Recognition of dihydroneopterin aldolase by a helical minibinder

This site on bacterial dihydroneopterin aldolase poses a mixed chemical problem. A tryptophan and a tyrosine lie among glutamates, near a loop bearing lysine and arginine. A partner must cover nonpolar surface while accommodating charges and backbone groups that water would otherwise solvate.

Target sequence: MDIIFLRGLQIETIIGIYAWERETRQTVILDIEMGCDIRNAGKTDSIDHALDYKAVSKHLISFVAQSEFFLVEKLAEEIASTLLNNFKVPWLRLTLNKKGAIRGASDVGIIIERGEKP

Starting binder, 77 residues: RSLLDKLDELIRRFFSPIMAPIVINYLRRQARRLGGDRAAAIAAAQEVYRNMERYRGMLQGPAELLAEFRQLIREAQ

Here is the predicted structure of the unmutated complex.
């Protein structure tokens, strides 16, 4: 299984349960690995055989920026659902980083894996 | 020094460097929203304190700073 990745995708969104989080945008950072087979695109040099990761990025930026979830778990599940269902990605690993959310930690976040490795 | 100025200093010590300005800005916005006077500053501070106290286990800030926050509000009343 080959992997196409997006790393360091920064999006400002409303996320969190605290009163000050409901009215202030915070930056979340996404790292996304998506299962694929690059052999056909690599052999043919044809966009017909390639995942459109620019379209994925554009859609995720819009979706996440417009979202107001309380929990990072829910945001992550919705991102994964979009990739699996709307973009037909067969397998993904998503890292969602809510940087600086915990005193004393530089990073806090979740890593989820969804779908079936082709 | 005003109540809000003193609380800004506590917020910077209680929260991470990324979260502290978010909380400070929220406190100041709430004080303006409630009228911009001394009573509004106290009410805004009380709201922030209740949220901090409610979630103190998750926030993991120093308990002595939370207590000092409450004491400053009480002294301003």
């Amino acid at each position: 299984m080959d992997i196409i990745f997006l790393r360091g995708l920064q999006i400002e969104t409303i996320i969190g349960i605290y009163a000050w989080e409901r009215e202030t945008r915070q930056t979340v950072i996404l790292d996304i690995e998506m299962g694929c087979d690059i052999r056909n695109a690599g052999k043919t040099d044809s966009i017909d055989h390639a995942l459109d990761y620019k379209a994925v990025s554009k859609h995720l930026i819009s979706f996440v920026a417009q979202s107001e979830f309380f929990l990072v778990e829910k945001l992550a599940e919705e991102i994964a659902s979009t990739l699996l269902n709307n973009f037909k990605v067969p397998w993904l690993r998503l890292t969602l980083n809510k940087k600086g959310a915990i005193r004393g930690a530089s990073d806090v976040g979740i890593i989820i894996e969804r779908g079936e490795k082709p | 020094r005003s109540l809000l100025d003193k609380l800004d200093e506590l917020i910077r010590r209680f929260f991470s460097p990324i979260m502290a300005p978010i909380v400070i800005n929220y406190l100041r916005r709430q004080a303006r929203r409630l009228g911009g006077d001394r009573a509004a500053a106290i009410a805004a501070a009380q709201e922030v304190y209740r949220n901090m106290e409610r979630y103190r286990g998750m926030l993991q800030g120093p308990a002595e700073l939370l207590a000092e926050f409450r004491q400053l509000i009480r002294e301003a009343q």

All structures and binding effects here are computed, and none is measured. Each mutant is made from, and compared with, the best design so far, initially the starting binder. Residues belong to the binder unless marked as the target's.

1. The first mutant has threonine in place of Val23 (helix 2) and isoleucine in place of Met52 (helix 3). Both original residues rest against target Trp20. It is predicted to bind far worse, and no reliable binding geometry emerges. Added polarity or altered branching beside the indole ring may be responsible.

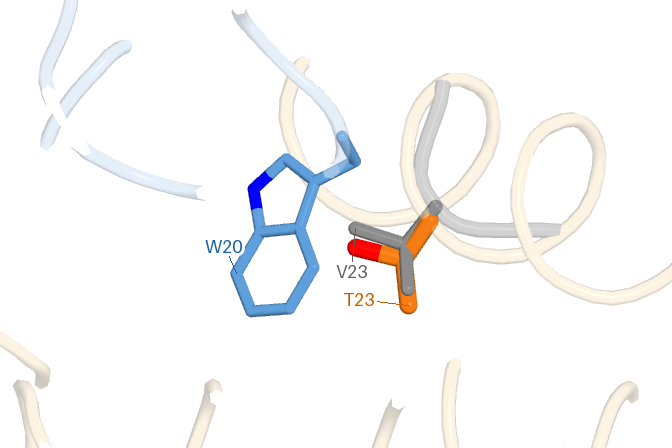
Threonine in place of Val23 near target Trp20, overlaid on the earlier pose, with the old side chain gray, the new orange and the target blue. In every panel, a dashed line is a polar contact in that particular model; the description keeps to bonds found in a majority of the models.

2. Serine in place of Arg13 (helix 1) accompanies methionine in place of Tyr26 (helix 2). Arg13 makes a backbone hydrogen bond to target Arg103, while Tyr26 covers target Ala19, Trp20 and Glu23. Predicted affinity decreases sharply, leaving the binder's placement uncertain. Since serine can make the same backbone bond, losing the tyrosine ring is the likelier cause.

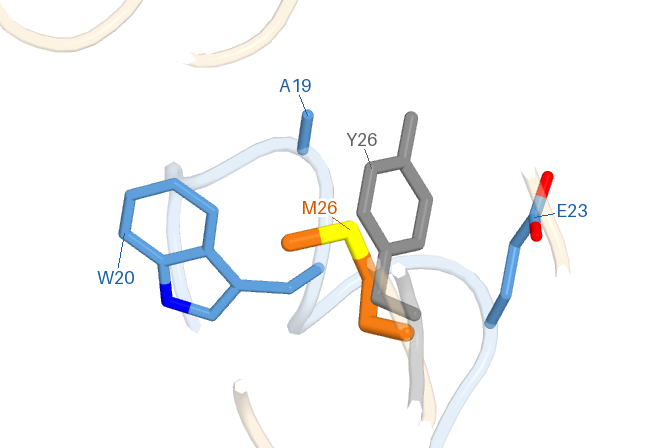
Methionine in place of Tyr26, overlaid on the earlier pose beside target Ala19, Trp20 and Glu23.

3. This mutant has arginine in place of Tyr26 and leucine in place of Asn51 (helix 3). Both original residues touch target Ala19 and Trp20, and Asn51 hydrogen-bonds to that alanine's backbone. The pair is computed to be strongly unfavorable. The new contacts are unresolved, but leucine cannot supply the hydrogen bond, and arginine may pack less well than tyrosine.

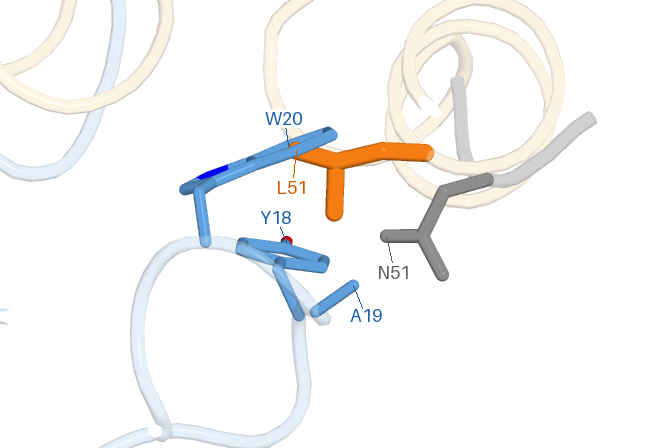
Leucine in place of Asn51, overlaid on the earlier pose beside target Tyr18, Ala19 and Trp20.

4. Serine in place of Arg13 returns, with glutamate in place of Arg29 (helix 2) and glutamine in place of Tyr55 (a loop). Arg29 forms a salt bridge with target Glu23, and Tyr55 lies against target Ile17 and Tyr18. Predicted affinity is essentially unchanged, and the mutant is set aside. Ser13 keeps the backbone bond to target Arg103, Arg12 gains one, and Gln55 retains the tyrosine's partners. The salt bridge disappears, as does the contact of Phe15 with target Trp20, suggesting that these are dispensable or compensated.

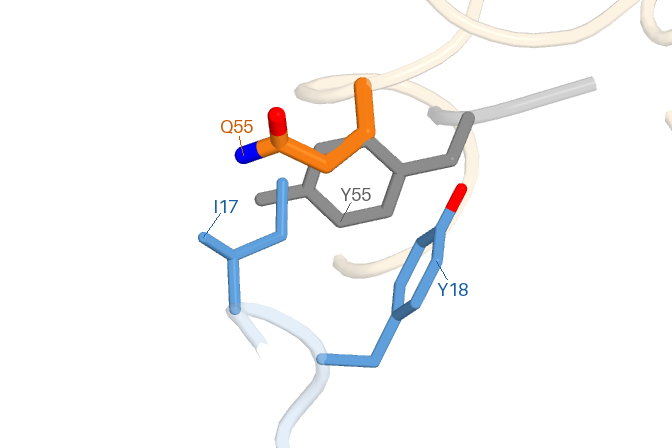
Glutamine in place of Tyr55, with target Ile17 and Tyr18.

5. The loops receive valine in place of Ile18, tryptophan in place of Tyr55 and isoleucine in place of Met58. Ile18 touches target Lys99 and Gly100; the other two meet target Ile17, with Tyr55 also reaching target Tyr18. The combination is predicted to be harmless but is not adopted. Val18 keeps only the glycine contact, Trp55 keeps the tyrosine's partners, and Ile58 grazes target Tyr18. These positions appear tolerant of changes in shape.

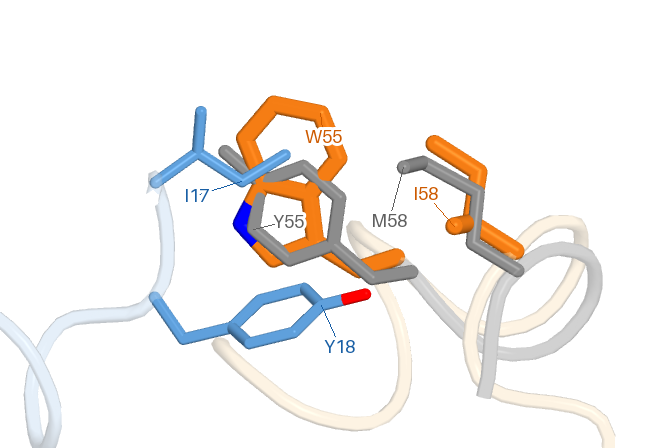
Tryptophan in place of Tyr55 and isoleucine in place of Met58, with target Ile17 and Tyr18.

6. Glycine in place of Arg29 and asparagine in place of Arg33, both in helix 2, join glutamate in place of Met52. The arginines pair with target Glu23, and the methionine meets target Trp20. The mutant is predicted to bind much more weakly and finds no dependable orientation. Lost salt bridges, a helix loosened by glycine and a charge beside the indole could each contribute.

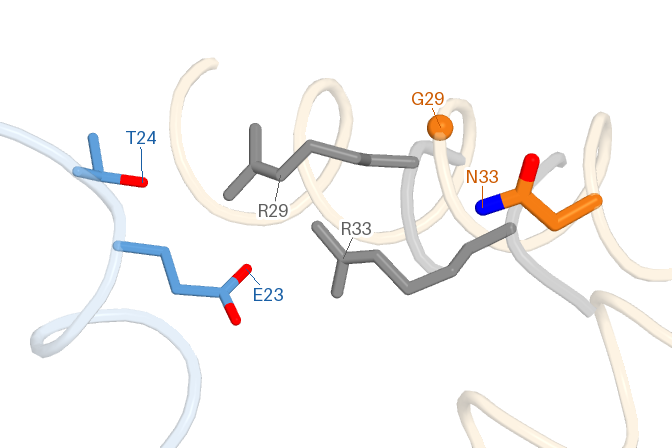
Glycine in place of Arg29 and asparagine in place of Arg33, overlaid on the earlier pose beside target Glu23 and Thr24.

7. Helix 2 takes leucine in place of Ile22 and lysine in place of Val23. Both original residues contact target Trp20, and Ile22 also meets target Thr24. This is predicted to be very harmful. The complex is poorly defined, although the cost of burying lysine's charge offers a plausible explanation.

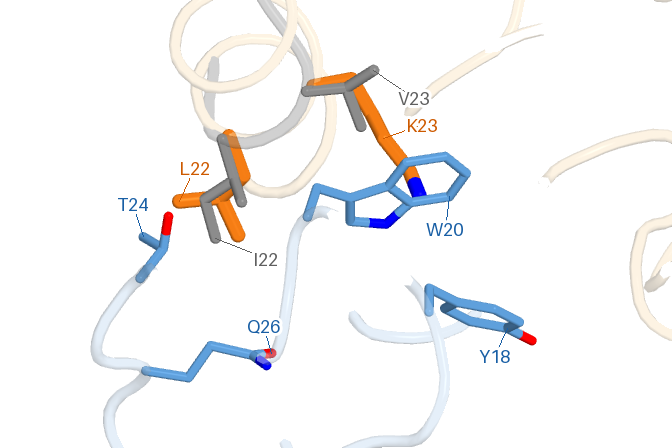
Leucine in place of Ile22 and lysine in place of Val23, overlaid on the earlier pose beside target Trp20 and Thr24.

8. Tryptophan in place of Tyr26 comes with serine in place of Arg33. The tyrosine spans target Ala19, Trp20 and Glu23, and the arginine pairs with that glutamate. Predicted affinity decreases, and the new contacts cannot be assigned. Either the larger ring fits less well or the salt bridge matters, perhaps both.

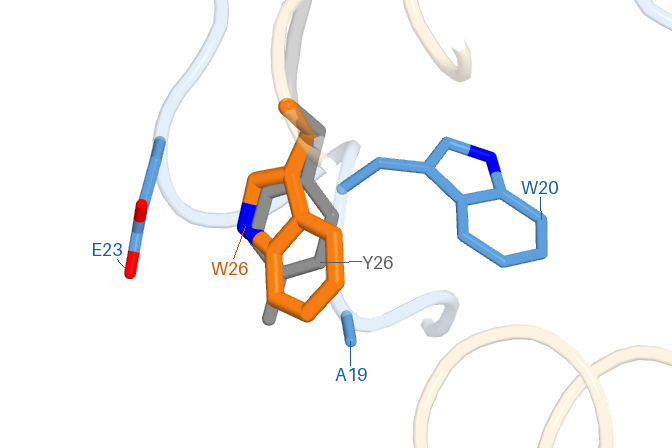
Tryptophan in place of Tyr26, with target Ala19, Trp20 and Glu23.

9. The substitutions are alanine in place of Ile22, phenylalanine in place of Arg33 and arginine in place of Val48 (helix 3). Ile22 meets target Trp20 and Thr24, Arg33 pairs with target Glu23, and Val48 just brushes target Trp20. The mutant is predicted to bind far worse, with no settled arrangement. Removing nonpolar bulk and adding charge around the indole may compound the loss of the salt bridge.

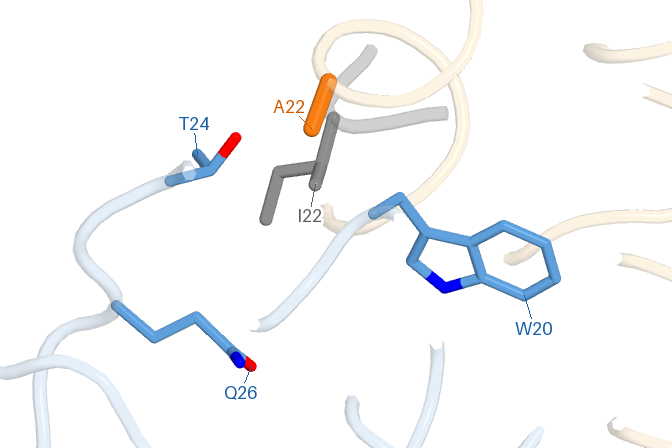
Alanine in place of Ile22, overlaid on the earlier pose beside target Trp20, Thr24 and Gln26.

10. Leucine in place of Ile18 accompanies methionine in place of Gln30 (helix 2). Ile18 lies against target Lys99 and Gly100, whereas Gln30 scarcely reaches target Glu23. The pair is computed to be neutral and is not kept. Leu18 touches only the glycine and Met30 has no lasting partner, so the lost contacts probably contribute little.

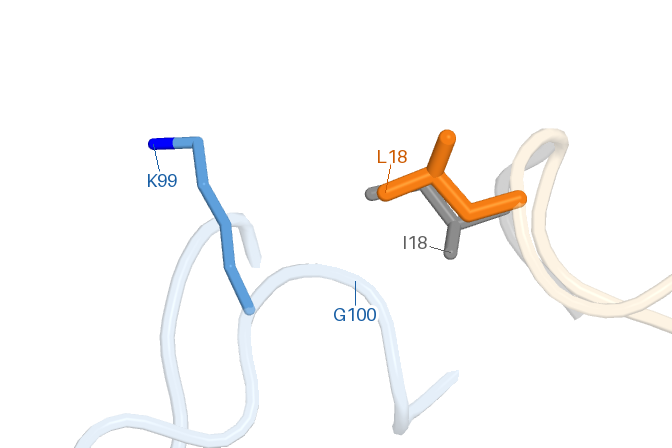
Leucine in place of Ile18, with target Lys99 and Gly100.

11. This mutant carries glutamine in place of Ser16 (a loop) and tyrosine in place of Pro62 (helix 4). Ser16 hydrogen-bonds to the backbone of target Gly100, and Pro62 rests on target Arg103. Predicted affinity decreases greatly. No trustworthy complex results, possibly because the larger side chains crowd this target loop.

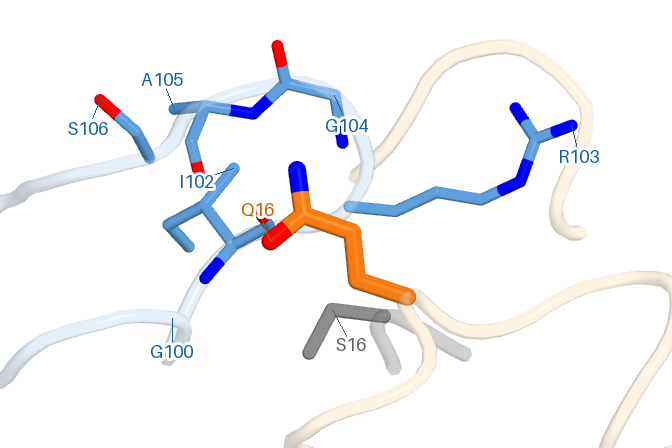
Glutamine in place of Ser16, overlaid on the earlier pose beside target Gly100, Ile102 and Arg103.

12. Threonine in place of Arg29 joins phenylalanine in place of Asn51. Arg29 pairs with target Glu23; Asn51 bonds to the backbone of target Ala19 and touches target Trp20. The mutant is predicted to bind more weakly, in an uncertain position. Because mutant 4 tolerates losing Arg29, suspicion falls on exchanging the small amide for a ring unable to make its hydrogen bond.

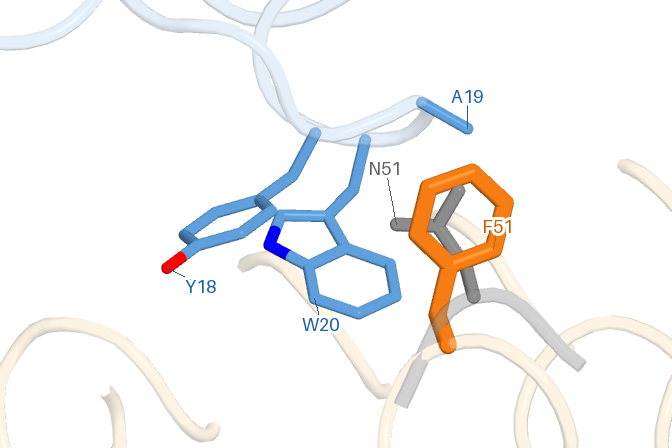
Phenylalanine in place of Asn51, with target Tyr18, Ala19 and Trp20.

13. Tryptophan in place of Ile22 and phenylalanine in place of Met52 alter residues that both touch target Trp20. Together they are computed to be highly unfavorable. The geometry is unresolved, but bulky, rigid rings may fill the space that the target's indole needs.

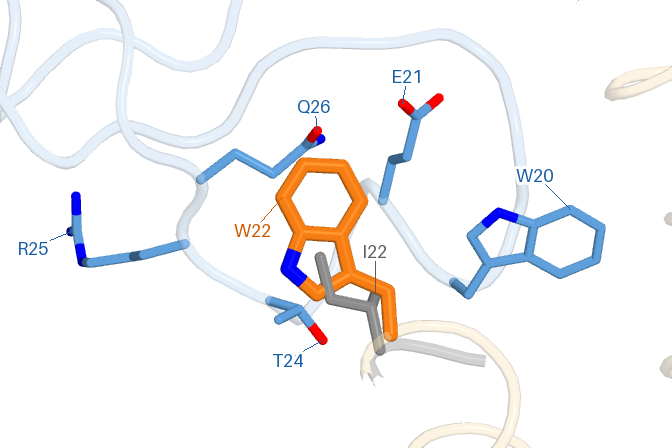
Tryptophan in place of Ile22, overlaid on the earlier pose beside target Trp20, Thr24 and Gln26.

14. Leucine in place of Ile18 recurs with valine in place of Met19 (helix 2). Ile18 meets target Lys99 and Gly100, and Met19 reaches target Glu21 and Ala101. The mutant is predicted to bind much worse and lacks a clear binding mode. Leu18 is tolerated in mutant 10, which implicates valine, probably too short to stand in for methionine.

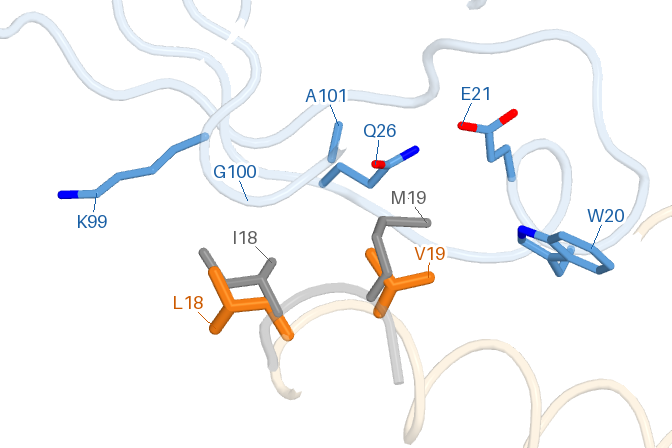
Valine in place of Met19 and leucine in place of Ile18, with target Glu21, Lys99, Gly100 and Ala101.

15. Helix 2 receives valine in place of Ile22 and alanine in place of Arg29. Ile22 contacts target Trp20 and Thr24, and Arg29 pairs with target Glu23. The mutant is predicted to bind far more tightly and becomes the best design so far. Val22 keeps the same partners, while Ala29 has none. Arg12 gains a backbone bond to target Arg103, Met19 reaches target Gln26 and Val48 settles against target Trp20, although Ile18 leaves target Lys99. A smaller residue may let the binder seat better, and alanine may steady the helix, but their effects are not separated.

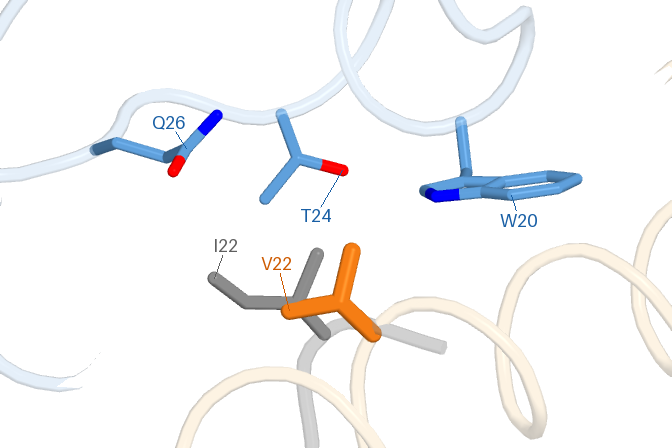
Valine in place of Ile22, with target Trp20, Thr24 and Gln26.

16. That design now takes threonine in place of Ile18, isoleucine in place of Val22 and arginine in place of Leu34 (helix 2). Ile18 touches target Gly100, Val22 meets target Trp20 and Thr24, and Leu34 has no persistent target contact. Predicted affinity increases, and the substitutions are kept. Contacts at these positions are unchanged and do not explain the gain, though Met19 picks up target Glu21, as in the starting binder. The return of isoleucine suggests that valine is not essential to the preceding improvement.

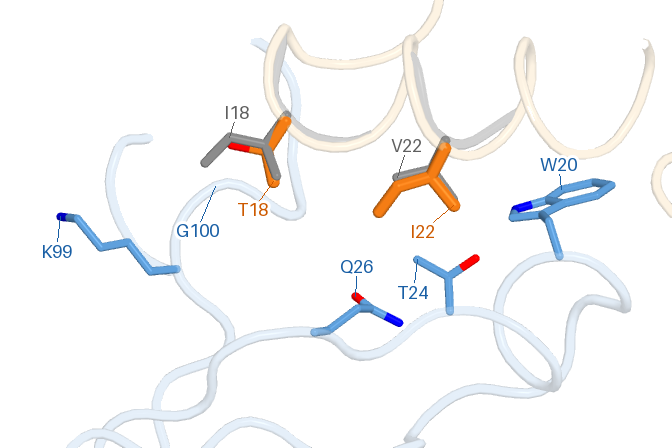
Isoleucine in place of Val22 and threonine in place of Ile18, with target Trp20, Thr24 and Gly100.

Mutant 16 is the best design overall, predicted to bind far better than the start through a confidently modelled interface. Its net substitutions are threonine in place of Ile18, alanine in place of Arg29 and arginine in place of Leu34.

Final sequence: RSLLDKLDELIRRFFSPTMAPIVINYLRAQARRRGGDRAAAIAAAQEVYRNMERYRGMLQGPAELLAEFRQLIREAQ

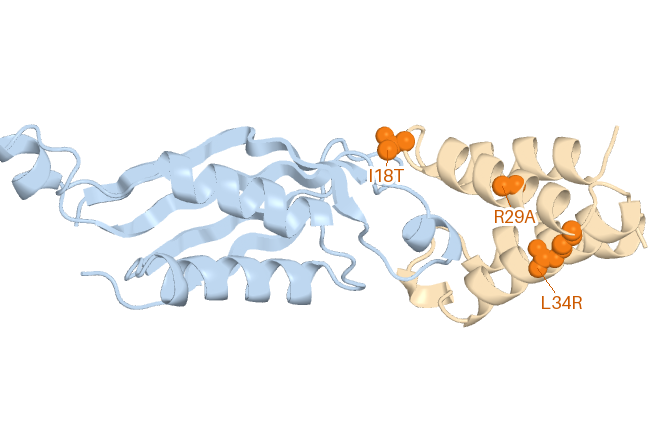
The final complex, with the target pale blue, the binder pale orange and side chains that differ from the start as orange spheres.

The predictions favor a fitted, largely nonpolar enclosure for target Trp20, made from Phe15, Ile22, Val23, Tyr26 and Met52. Isoleucine or valine suits position 22, and the long Met19 spans target Glu21, Gln26 and Ala101. Small polar side chains at Ser16 and Asn51 bond to the backbone of target Gly100 and Ala19, respectively, while backbone hydrogen bonds hold target Arg103. Arg33 retains its salt bridge with target Glu23, but position 29 needs none and is well served by alanine. Loop positions 18, 55 and 58 allow variation. Although the evidence comes from combined substitutions, the predictions argue against adding charge or bulky rings around the target's tryptophan, shortening Met19, and replacing Ser16 or Asn51 with bulkier or nonpolar residues.